Nanobody edits against a Streptomyces SH3 domain-containing protein

The target is an SH3 domain-containing protein from Streptomyces, possibly just one domain of it. Its binding site combines strands, loops and a little helix.

Target sequence: MGMRQMKRKAGAVLVATALLTGVSGFAAASSAQAAEAATCWGTNVTNNSSLETTMKGTYNLKVGVGTVCGNVRSVSTGSTFYVWCGAINPDSGVLWFLGRVKGDPTSKIGYMSSDNLNYVSGTWSYC

The binder is a 124-residue nanobody that meets this site through its CDR2 and CDR3 loops.

Starting sequence: QVQLQESGGGLVQAGESLRLSCAASGGTSSIGASGWFRQAPGKEREFVASIFGYGGNTYAMDFVKGRFTISRDNSKNTLYLQMNSLKPEDTAVYYCAASDSLSMSFKTKPRDYWGQGTQVTVSS

Folding the sequences together gives this model.
Amino acid sequence: MGMRQMKRKAGAVLVATALLTGVSGFAAASSAQAAEAATCWGTNVTNNSSLETTMKGTYNLKVGVGTVCGNVRSVSTGSTFYVWCGAINPDSGVLWFLGRVKGDPTSKIGYMSSDNLNYVSGTWSYC
Amino acid sequence: QVQLQESGGGLVQAGESLRLSCAASGGTSSIGASGWFRQAPGKEREFVASIFGYGGNTYAMDFVKGRFTISRDNSKNTLYLQMNSLKPEDTAVYYCAASDSLSMSFKTKPRDYWGQGTQVTVSS
Repeated sequence: MGMRQMKRKAGAVLVATALLTGVSGFAAASSAQAAEAATCWGTNVTNNSSLETTMKGTYNLKVGVGTVCGNVRSVSTGSTFYVWCGAINPDSGVLWFLGRVKGDPTSKIGYMSSDNLNYVSGTWSYC
Repeated sequence: QVQLQESGGGLVQAGESLRLSCAASGGTSSIGASGWFRQAPGKEREFVASIFGYGGNTYAMDFVKGRFTISRDNSKNTLYLQMNSLKPEDTAVYYCAASDSLSMSFKTKPRDYWGQGTQVTVSS
């Protein structure tokens, strides 16, 4: 089952700074060049890992594999993140983990970039 | 503090093999992921393969998959790239890289540690 793509509209807000120059519609082509919408990637959901981590800082748990993806919720520095499985963002090469925050009463799962995590124990497997 | 030193590059004929080594020293306990990039003349440095922290999983780009194998000997703090079935388009300077993250992104980052590179030349 592997990676599947969850298309997201990106960039509508990202173009706002180009609009501040607000003169001719022809002059902004280079800076507002059809921003290649970054893709929000998805995975199958499986829990095959024992990796435990903590948050390096305060970051958002994501609905998919990528910074362009929507937010589930903010996760505070030092929170424990239990990893269910990992996936590589095929655009950036960054490893993301699907998992859950320890003690979160909502029990919501989501994706966190491995760049945001400190190792505590265990190992991980691909989703 | 982390220092990386590549070796094992050289001139080979197409179809032959080379094994690159990257010895790490200084502060190596902070290394999470490590990997290999390469830069051909006139081109941007490109990601080749990495080995992730904790679990030993690896990733390699499609253009080398099946031909190159990344591995690590933790007792020697040494990363390897076994390159088989070499082609002229594999000619490049190969760079070892290390990160304090669990993964190595495809794009180079300012906080990554780098070796000075080793030349690999594949003649037809």

Residues are numbered sequentially along each chain, without an antibody numbering scheme. All structures and binding effects here are model predictions, not experimental findings. Each mutant is compared with the parent sequence, the best design up to that point.

Mutant 1. Phe106Gln, in CDR3, makes the modelled interaction weaker. The phenylalanine lies against the target loop at Asp91, Ser92 and Gly93, with a backbone-to-backbone hydrogen bond to Ser92. The glutamine mutant cannot be placed reliably, so its contacts are unknown.

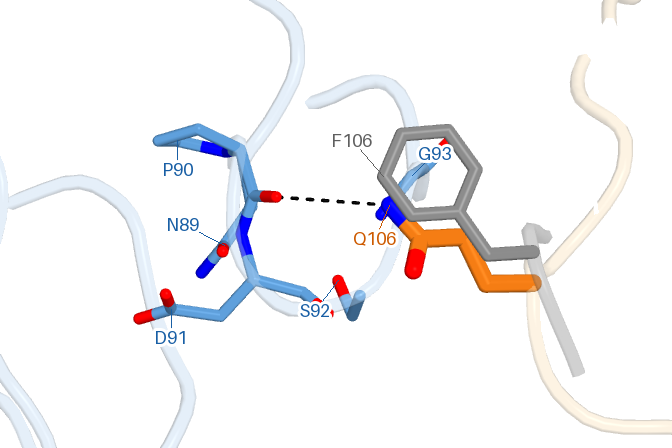
Phe106Gln beside target residues Asn89 to Gly93, with the old side chain gray, the new one orange and the target blue. Here and below, any dashes link polar atoms that lie close in one sampled model; the text follows the consensus of the predictions, so the two can differ.

Mutant 2. With Phe106Lys, predicted binding is about unchanged, and the parent sequence stays. Lysine packs on target Ser92 and hydrogen-bonds to the Asp91 backbone. Contacts elsewhere are traded, including the loss of hydrogen bonds from binder Ser101 and Ser103. An aromatic ring is apparently not essential here.

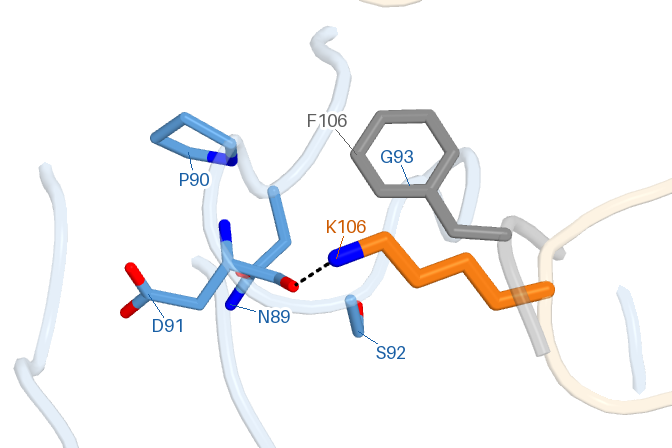
Phe106Lys with target residues Asn89 to Gly93.

Mutant 3. Phe106Leu is expected to be a weaker binder. Leucine contacts target Ile88 and Gly93 instead of Asp91 and Ser92, while binder Phe52 loses target Ile88 and Leu95. A new salt bridge from binder Asp100 to target Lys56 does not compensate. Contact with Asp91 and Ser92, shared by phenylalanine and lysine, may matter more than hydrophobicity.

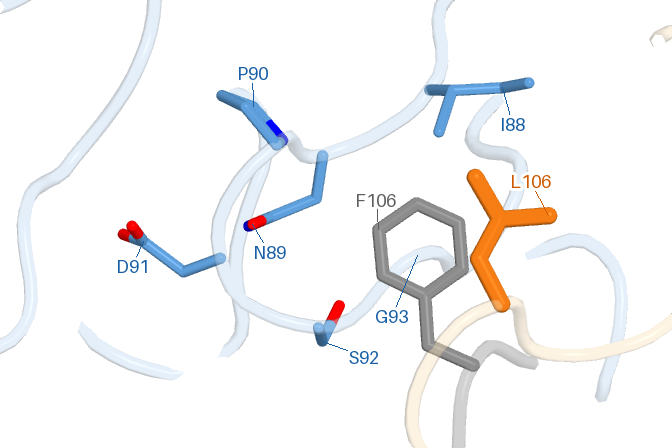
Phe106Leu with target residues Ile88 to Gly93.

Mutant 4. The predicted effect of Pro110Lys is positive, and this becomes the parent sequence. Neither residue at this CDR3 position holds a steady contact with the target, so contacts do not explain the gain. Removing proline's backbone constraint may help the loop settle.

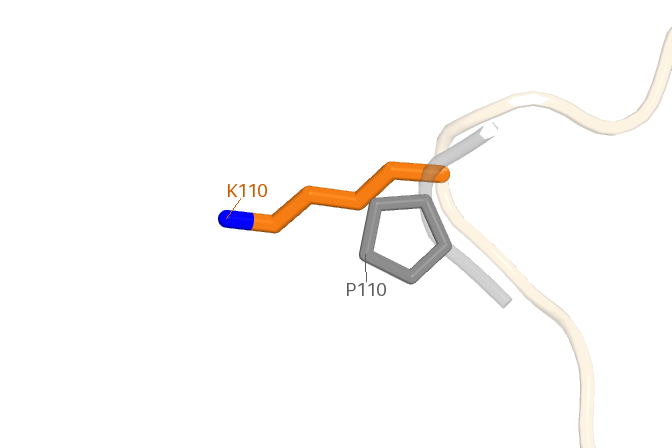
Pro110Lys, with no target residue near enough to draw.

Mutant 5. Tyr54Asp, in CDR2, weakens the modelled interaction. The tyrosine packs on target Tyr119, whereas aspartate finds no lasting partner. Neighbouring binder Gly53 also loses its backbone hydrogen bond to target Trp124. A short, negatively charged side chain may be a poor match for this aromatic region.

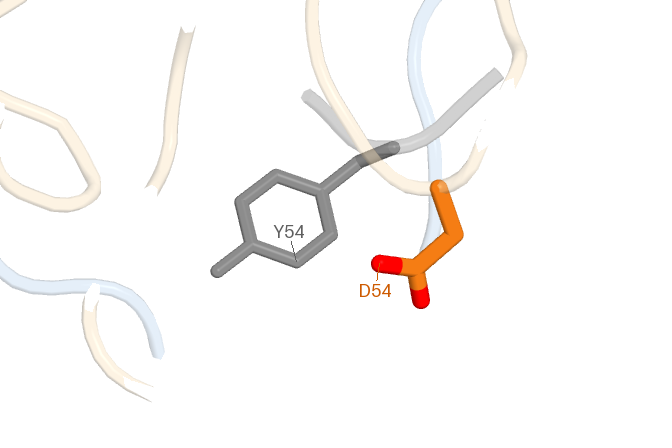
Tyr54Asp, with the old binder laid onto the new pose and no target residue in range.

Mutant 6. Lys107Arg leaves the modelled interaction much as it is. The CDR3 lysine only grazes target Ser92, while arginine rests against target Asp115. The positive charge is conserved, and the new contact brings no evident benefit, so lysine stays.

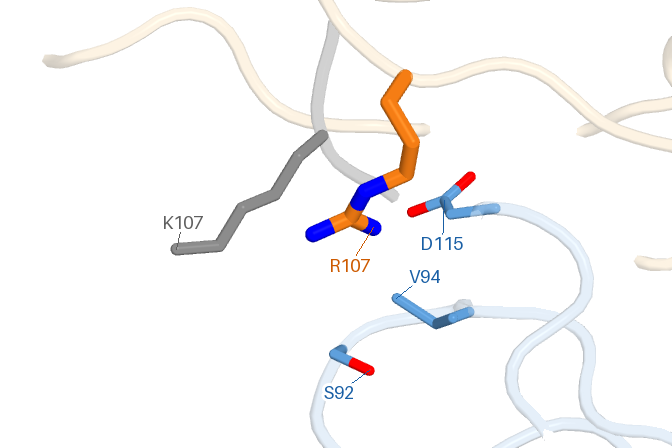
Lys107Arg with target Ser92, Val94 and Asp115, the old binder laid onto the new pose.

Mutant 7. For Ser101Tyr, the predicted effect is strongly negative. This CDR3 serine hydrogen-bonds to Asp115 in the target's helix. Tyrosine merely packs there, and the bond from binder Gly53 to target Trp124 disappears. The much longer side chain probably cannot put its hydroxyl where serine does.

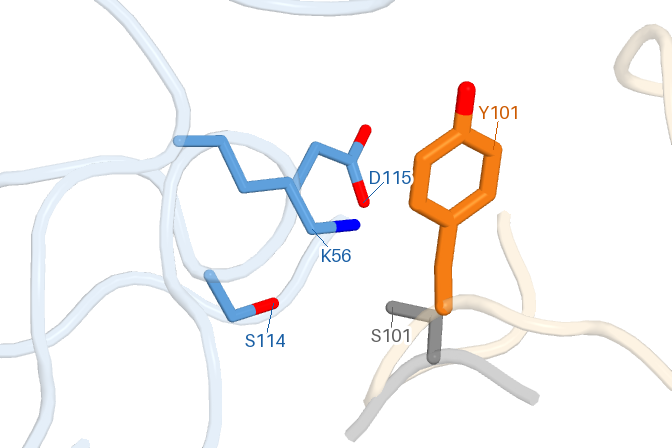
Ser101Tyr with target Lys56, Ser114 and Asp115.

Mutant 8. Lys109Tyr is expected to bind about as well as the parent sequence, which is retained. The CDR3 lysine forms a salt bridge with target Asp115, and tyrosine has no steady contact. The bridge seems dispensable, perhaps because water competes well for both charges.

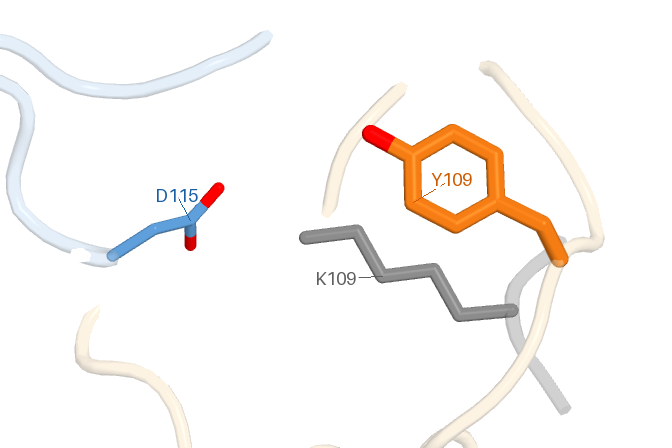
Lys109Tyr with target Asp115.

Mutant 9. With Asn57Trp, the modelled interaction gets far weaker. The CDR2 asparagine hydrogen-bonds to the backbone of target Trp124 and packs on Trp124 and Tyr126. No dependable pose emerges for the mutant. A bulky indole may not fit where the small amide sits.

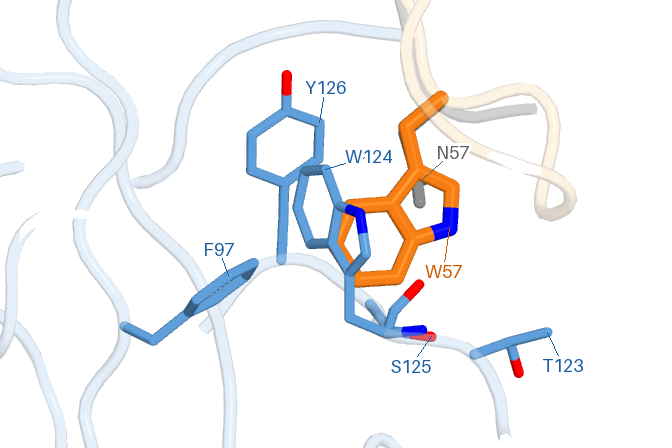
Asn57Trp laid onto the earlier design's pose, with target Phe97 and Thr123 to Tyr126.

Mutant 10. Ser105Ile is expected to be a much weaker binder. The CDR3 serine only brushes target Ser92, Gly93 and Val94, and the mutant's placement is uncertain. Branched isoleucine could crowd that stretch or distort the binder loop. Light contact need not mean spare room.

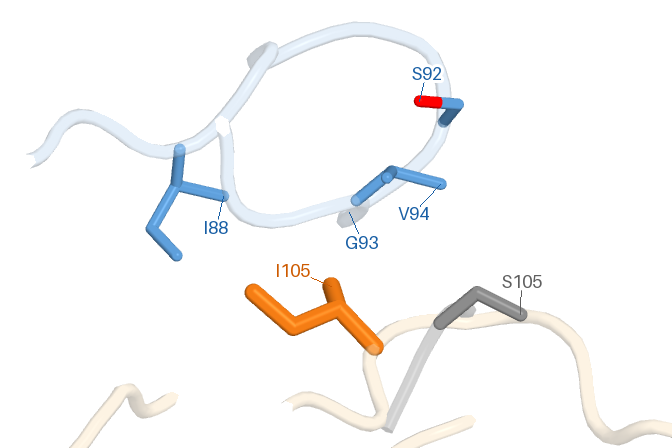
Ser105Ile laid onto the earlier design's pose, with target Ile88, Ser92, Gly93 and Val94.

Mutant 11. Tyr54Lys strengthens the modelled interaction and joins Pro110Lys in the parent sequence. Like aspartate, lysine gives up steady packing on target Tyr119, and the bond from binder Gly53 to target Trp124 is lost. Those shared losses cannot explain opposite outcomes. Lysine's positive charge or longer reach may make the difference.

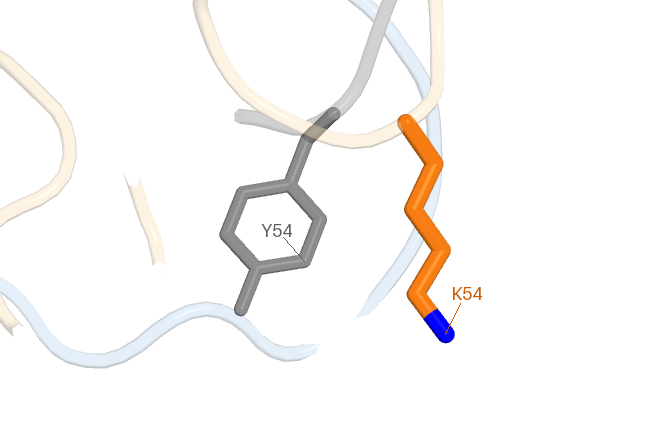
Tyr54Lys, with the old binder laid onto the new pose and no target residue close enough to show.

Mutant 12. Leu102Ala has a large negative predicted effect. This CDR3 leucine packs on target Ser114, near Phe97, Leu117 and Tyr119. The alanine mutant has no trustworthy pose, but a methyl group probably leaves this largely hydrophobic patch underfilled.

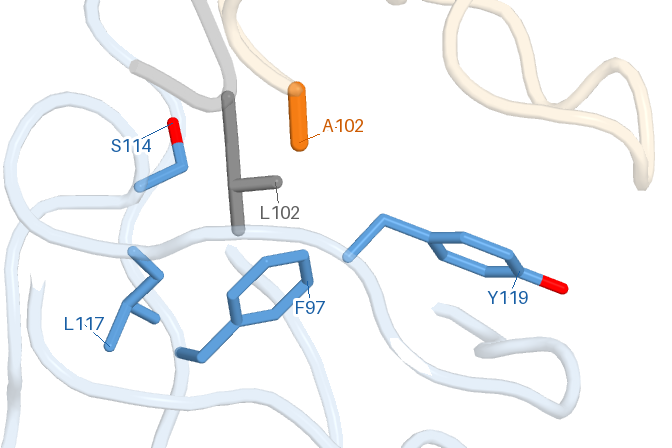
Leu102Ala with target Phe97, Ser114, Leu117 and Tyr119.

Mutant 13. Tyr59Leu makes the modelled interaction much weaker. The CDR2 tyrosine packs on target Ile88, whereas leucine makes only glancing contact with Ile88 and Tyr126. The binder shifts and gains some CDR3 contacts, but its Phe52 leaves target Ile88 and its Thr58 loses a backbone hydrogen bond to target Tyr126. The ring may brace CDR2 in position.

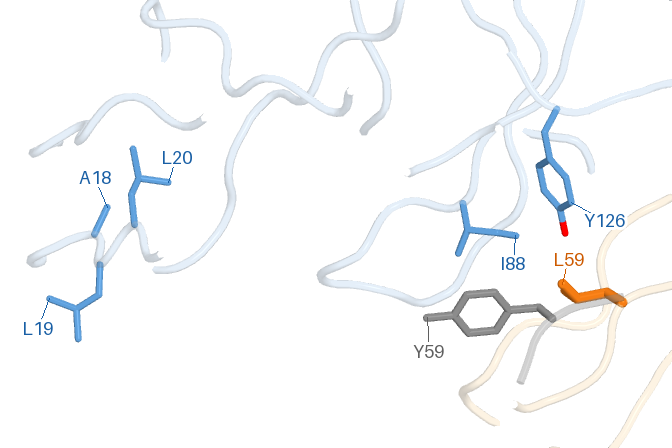
Tyr59Leu with target Ala18 to Leu20, Ile88 and Tyr126.

Mutant 14. Ser103Ala is expected to be a weaker binder. The CDR3 serine hydrogen-bonds to target Ser114 and the Leu95 backbone, and alanine keeps only the packing on Leu95. The pose moves, adding some hydrophobic contacts but costing binder Phe106 its backbone bond to target Ser92. The hydroxyl probably helps align the loop.

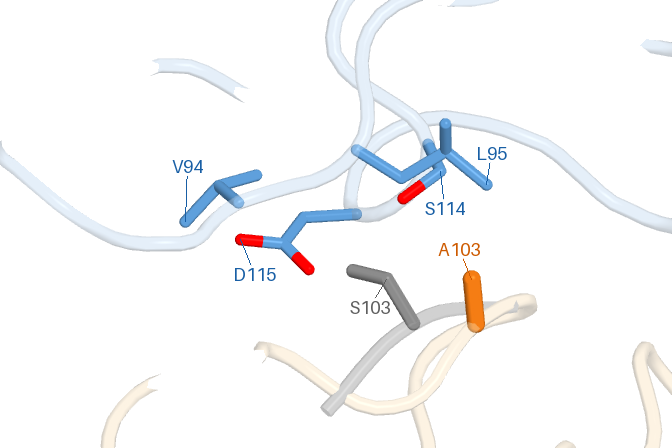
Ser103Ala with target Val94, Leu95, Ser114 and Asp115.

Mutant 15. The predicted effect of Ser101Gly is sharply negative. Glycine cannot keep the side-chain hydrogen bond to target Asp115, and binder Ser103 loses its bond to the target Leu95 backbone. With both tyrosine and glycine faring badly, this position appears to need a small polar side chain.

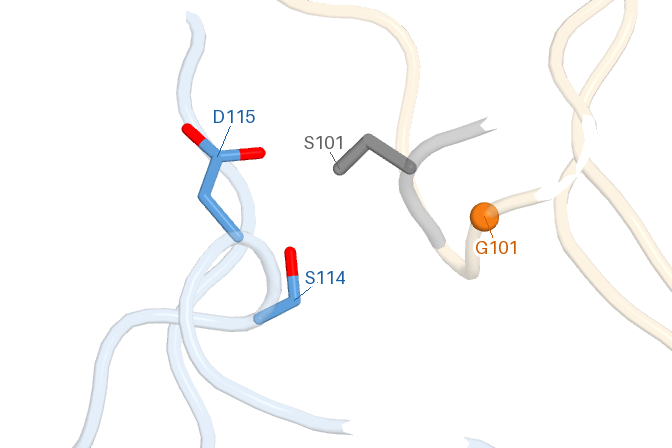
Ser101Gly with target Ser114 and Asp115.

Mutant 16. With Gly32Tyr, the modelled interaction gets stronger, and the edit enters the parent sequence. The CDR1 glycine has no steady contact, but tyrosine packs on target Tyr119. Binder Leu102 also trades target Ser114 for Tyr119. The gain plausibly comes from enclosing that aromatic ring with more nonpolar surface.

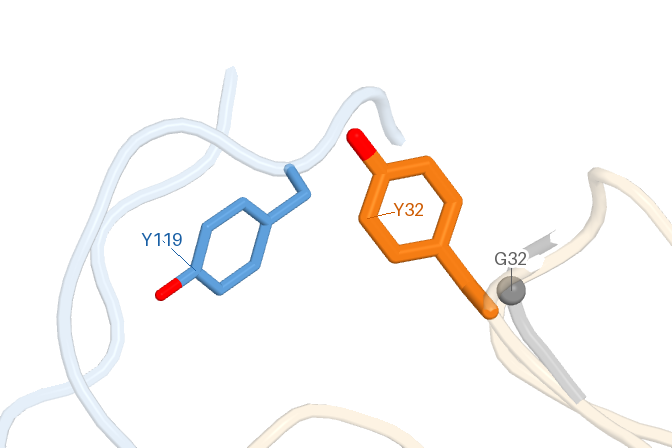
Gly32Tyr with target Tyr119.

Mutant 17. Ser34Met, also in CDR1, is expected to be a far weaker binder. Neither side chain steadily touches the target, though binder Phe106 loses its packing on target Asp91. That hardly accounts for so large a drop. Methionine may disturb packing within the nanobody.

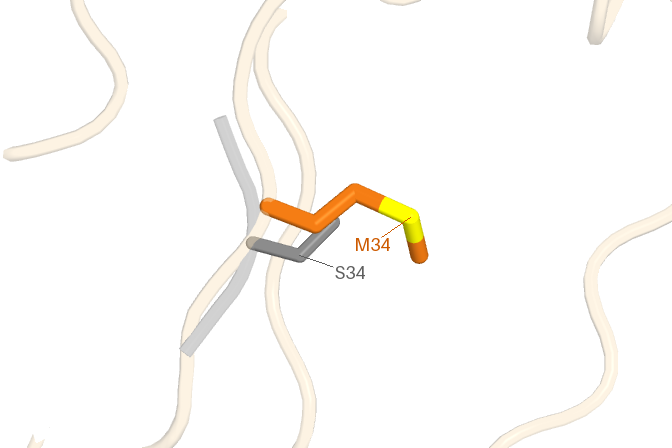
Ser34Met, with no target residue within drawing range.

Mutant 18. Arg111Tyr greatly weakens the modelled interaction. The CDR3 arginine sits near the like charge of target Lys56, and tyrosine has no steady contact. Despite removing that possible repulsion, the edit rearranges the loop's contacts: some form, but binder Ser101, Leu102 and Ser103 lose their hold on target Asp115, Tyr119 and Leu95, respectively. Arginine may support the loop's shape.

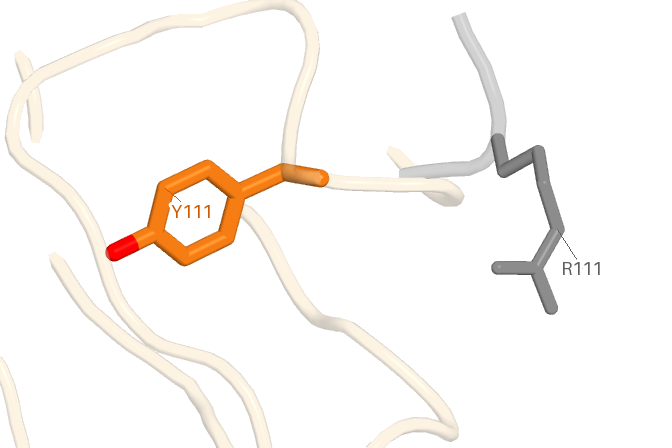
Arg111Tyr, with the old binder laid onto the new pose and no target residue near enough to appear.

The best design carries Gly32Tyr/Tyr54Lys/Pro110Lys and is expected to be a much stronger binder than the start, although its interface is predicted with only moderate confidence.

Final sequence: QVQLQESGGGLVQAGESLRLSCAASGGTSSIYASGWFRQAPGKEREFVASIFGKGGNTYAMDFVKGRFTISRDNSKNTLYLQMNSLKPEDTAVYYCAASDSLSMSFKTKKRDYWGQGTQVTVSS

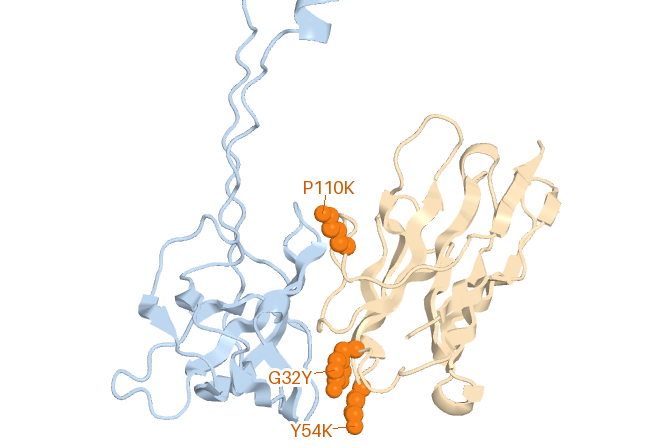
The whole final complex, with the target pale blue, the binder pale orange and side chains that differ from the start as orange spheres.

The predictions favor a binder that surrounds target Tyr119, using an aromatic ring at position 32 and leucine at 102. Lysine is preferred at 54 and also packs on Tyr119 in the final model. In CDR2, Phe52 covers target Ile88, Leu95 and Trp124, a compact Asn57 lies on Trp124, the Thr58 backbone bonds to Tyr126, and Tyr59 rests on Ile88.

In CDR3, the predictions favor small hydroxyl side chains at 101 and 103 to bond with target Asp115 and Ser114, and phenylalanine or lysine at 106 against the target's Asp91 and Ser92. Lysine at 110 and arginine at 111 seem to help indirectly, while the salt bridge from 109 appears optional. The changes to avoid are added bulk at binder positions 34, 57, 101 and 105, trimmed side chains at 59, 101, 102 and 103, aspartate at 54, glutamine or leucine at 106, and tyrosine at 111.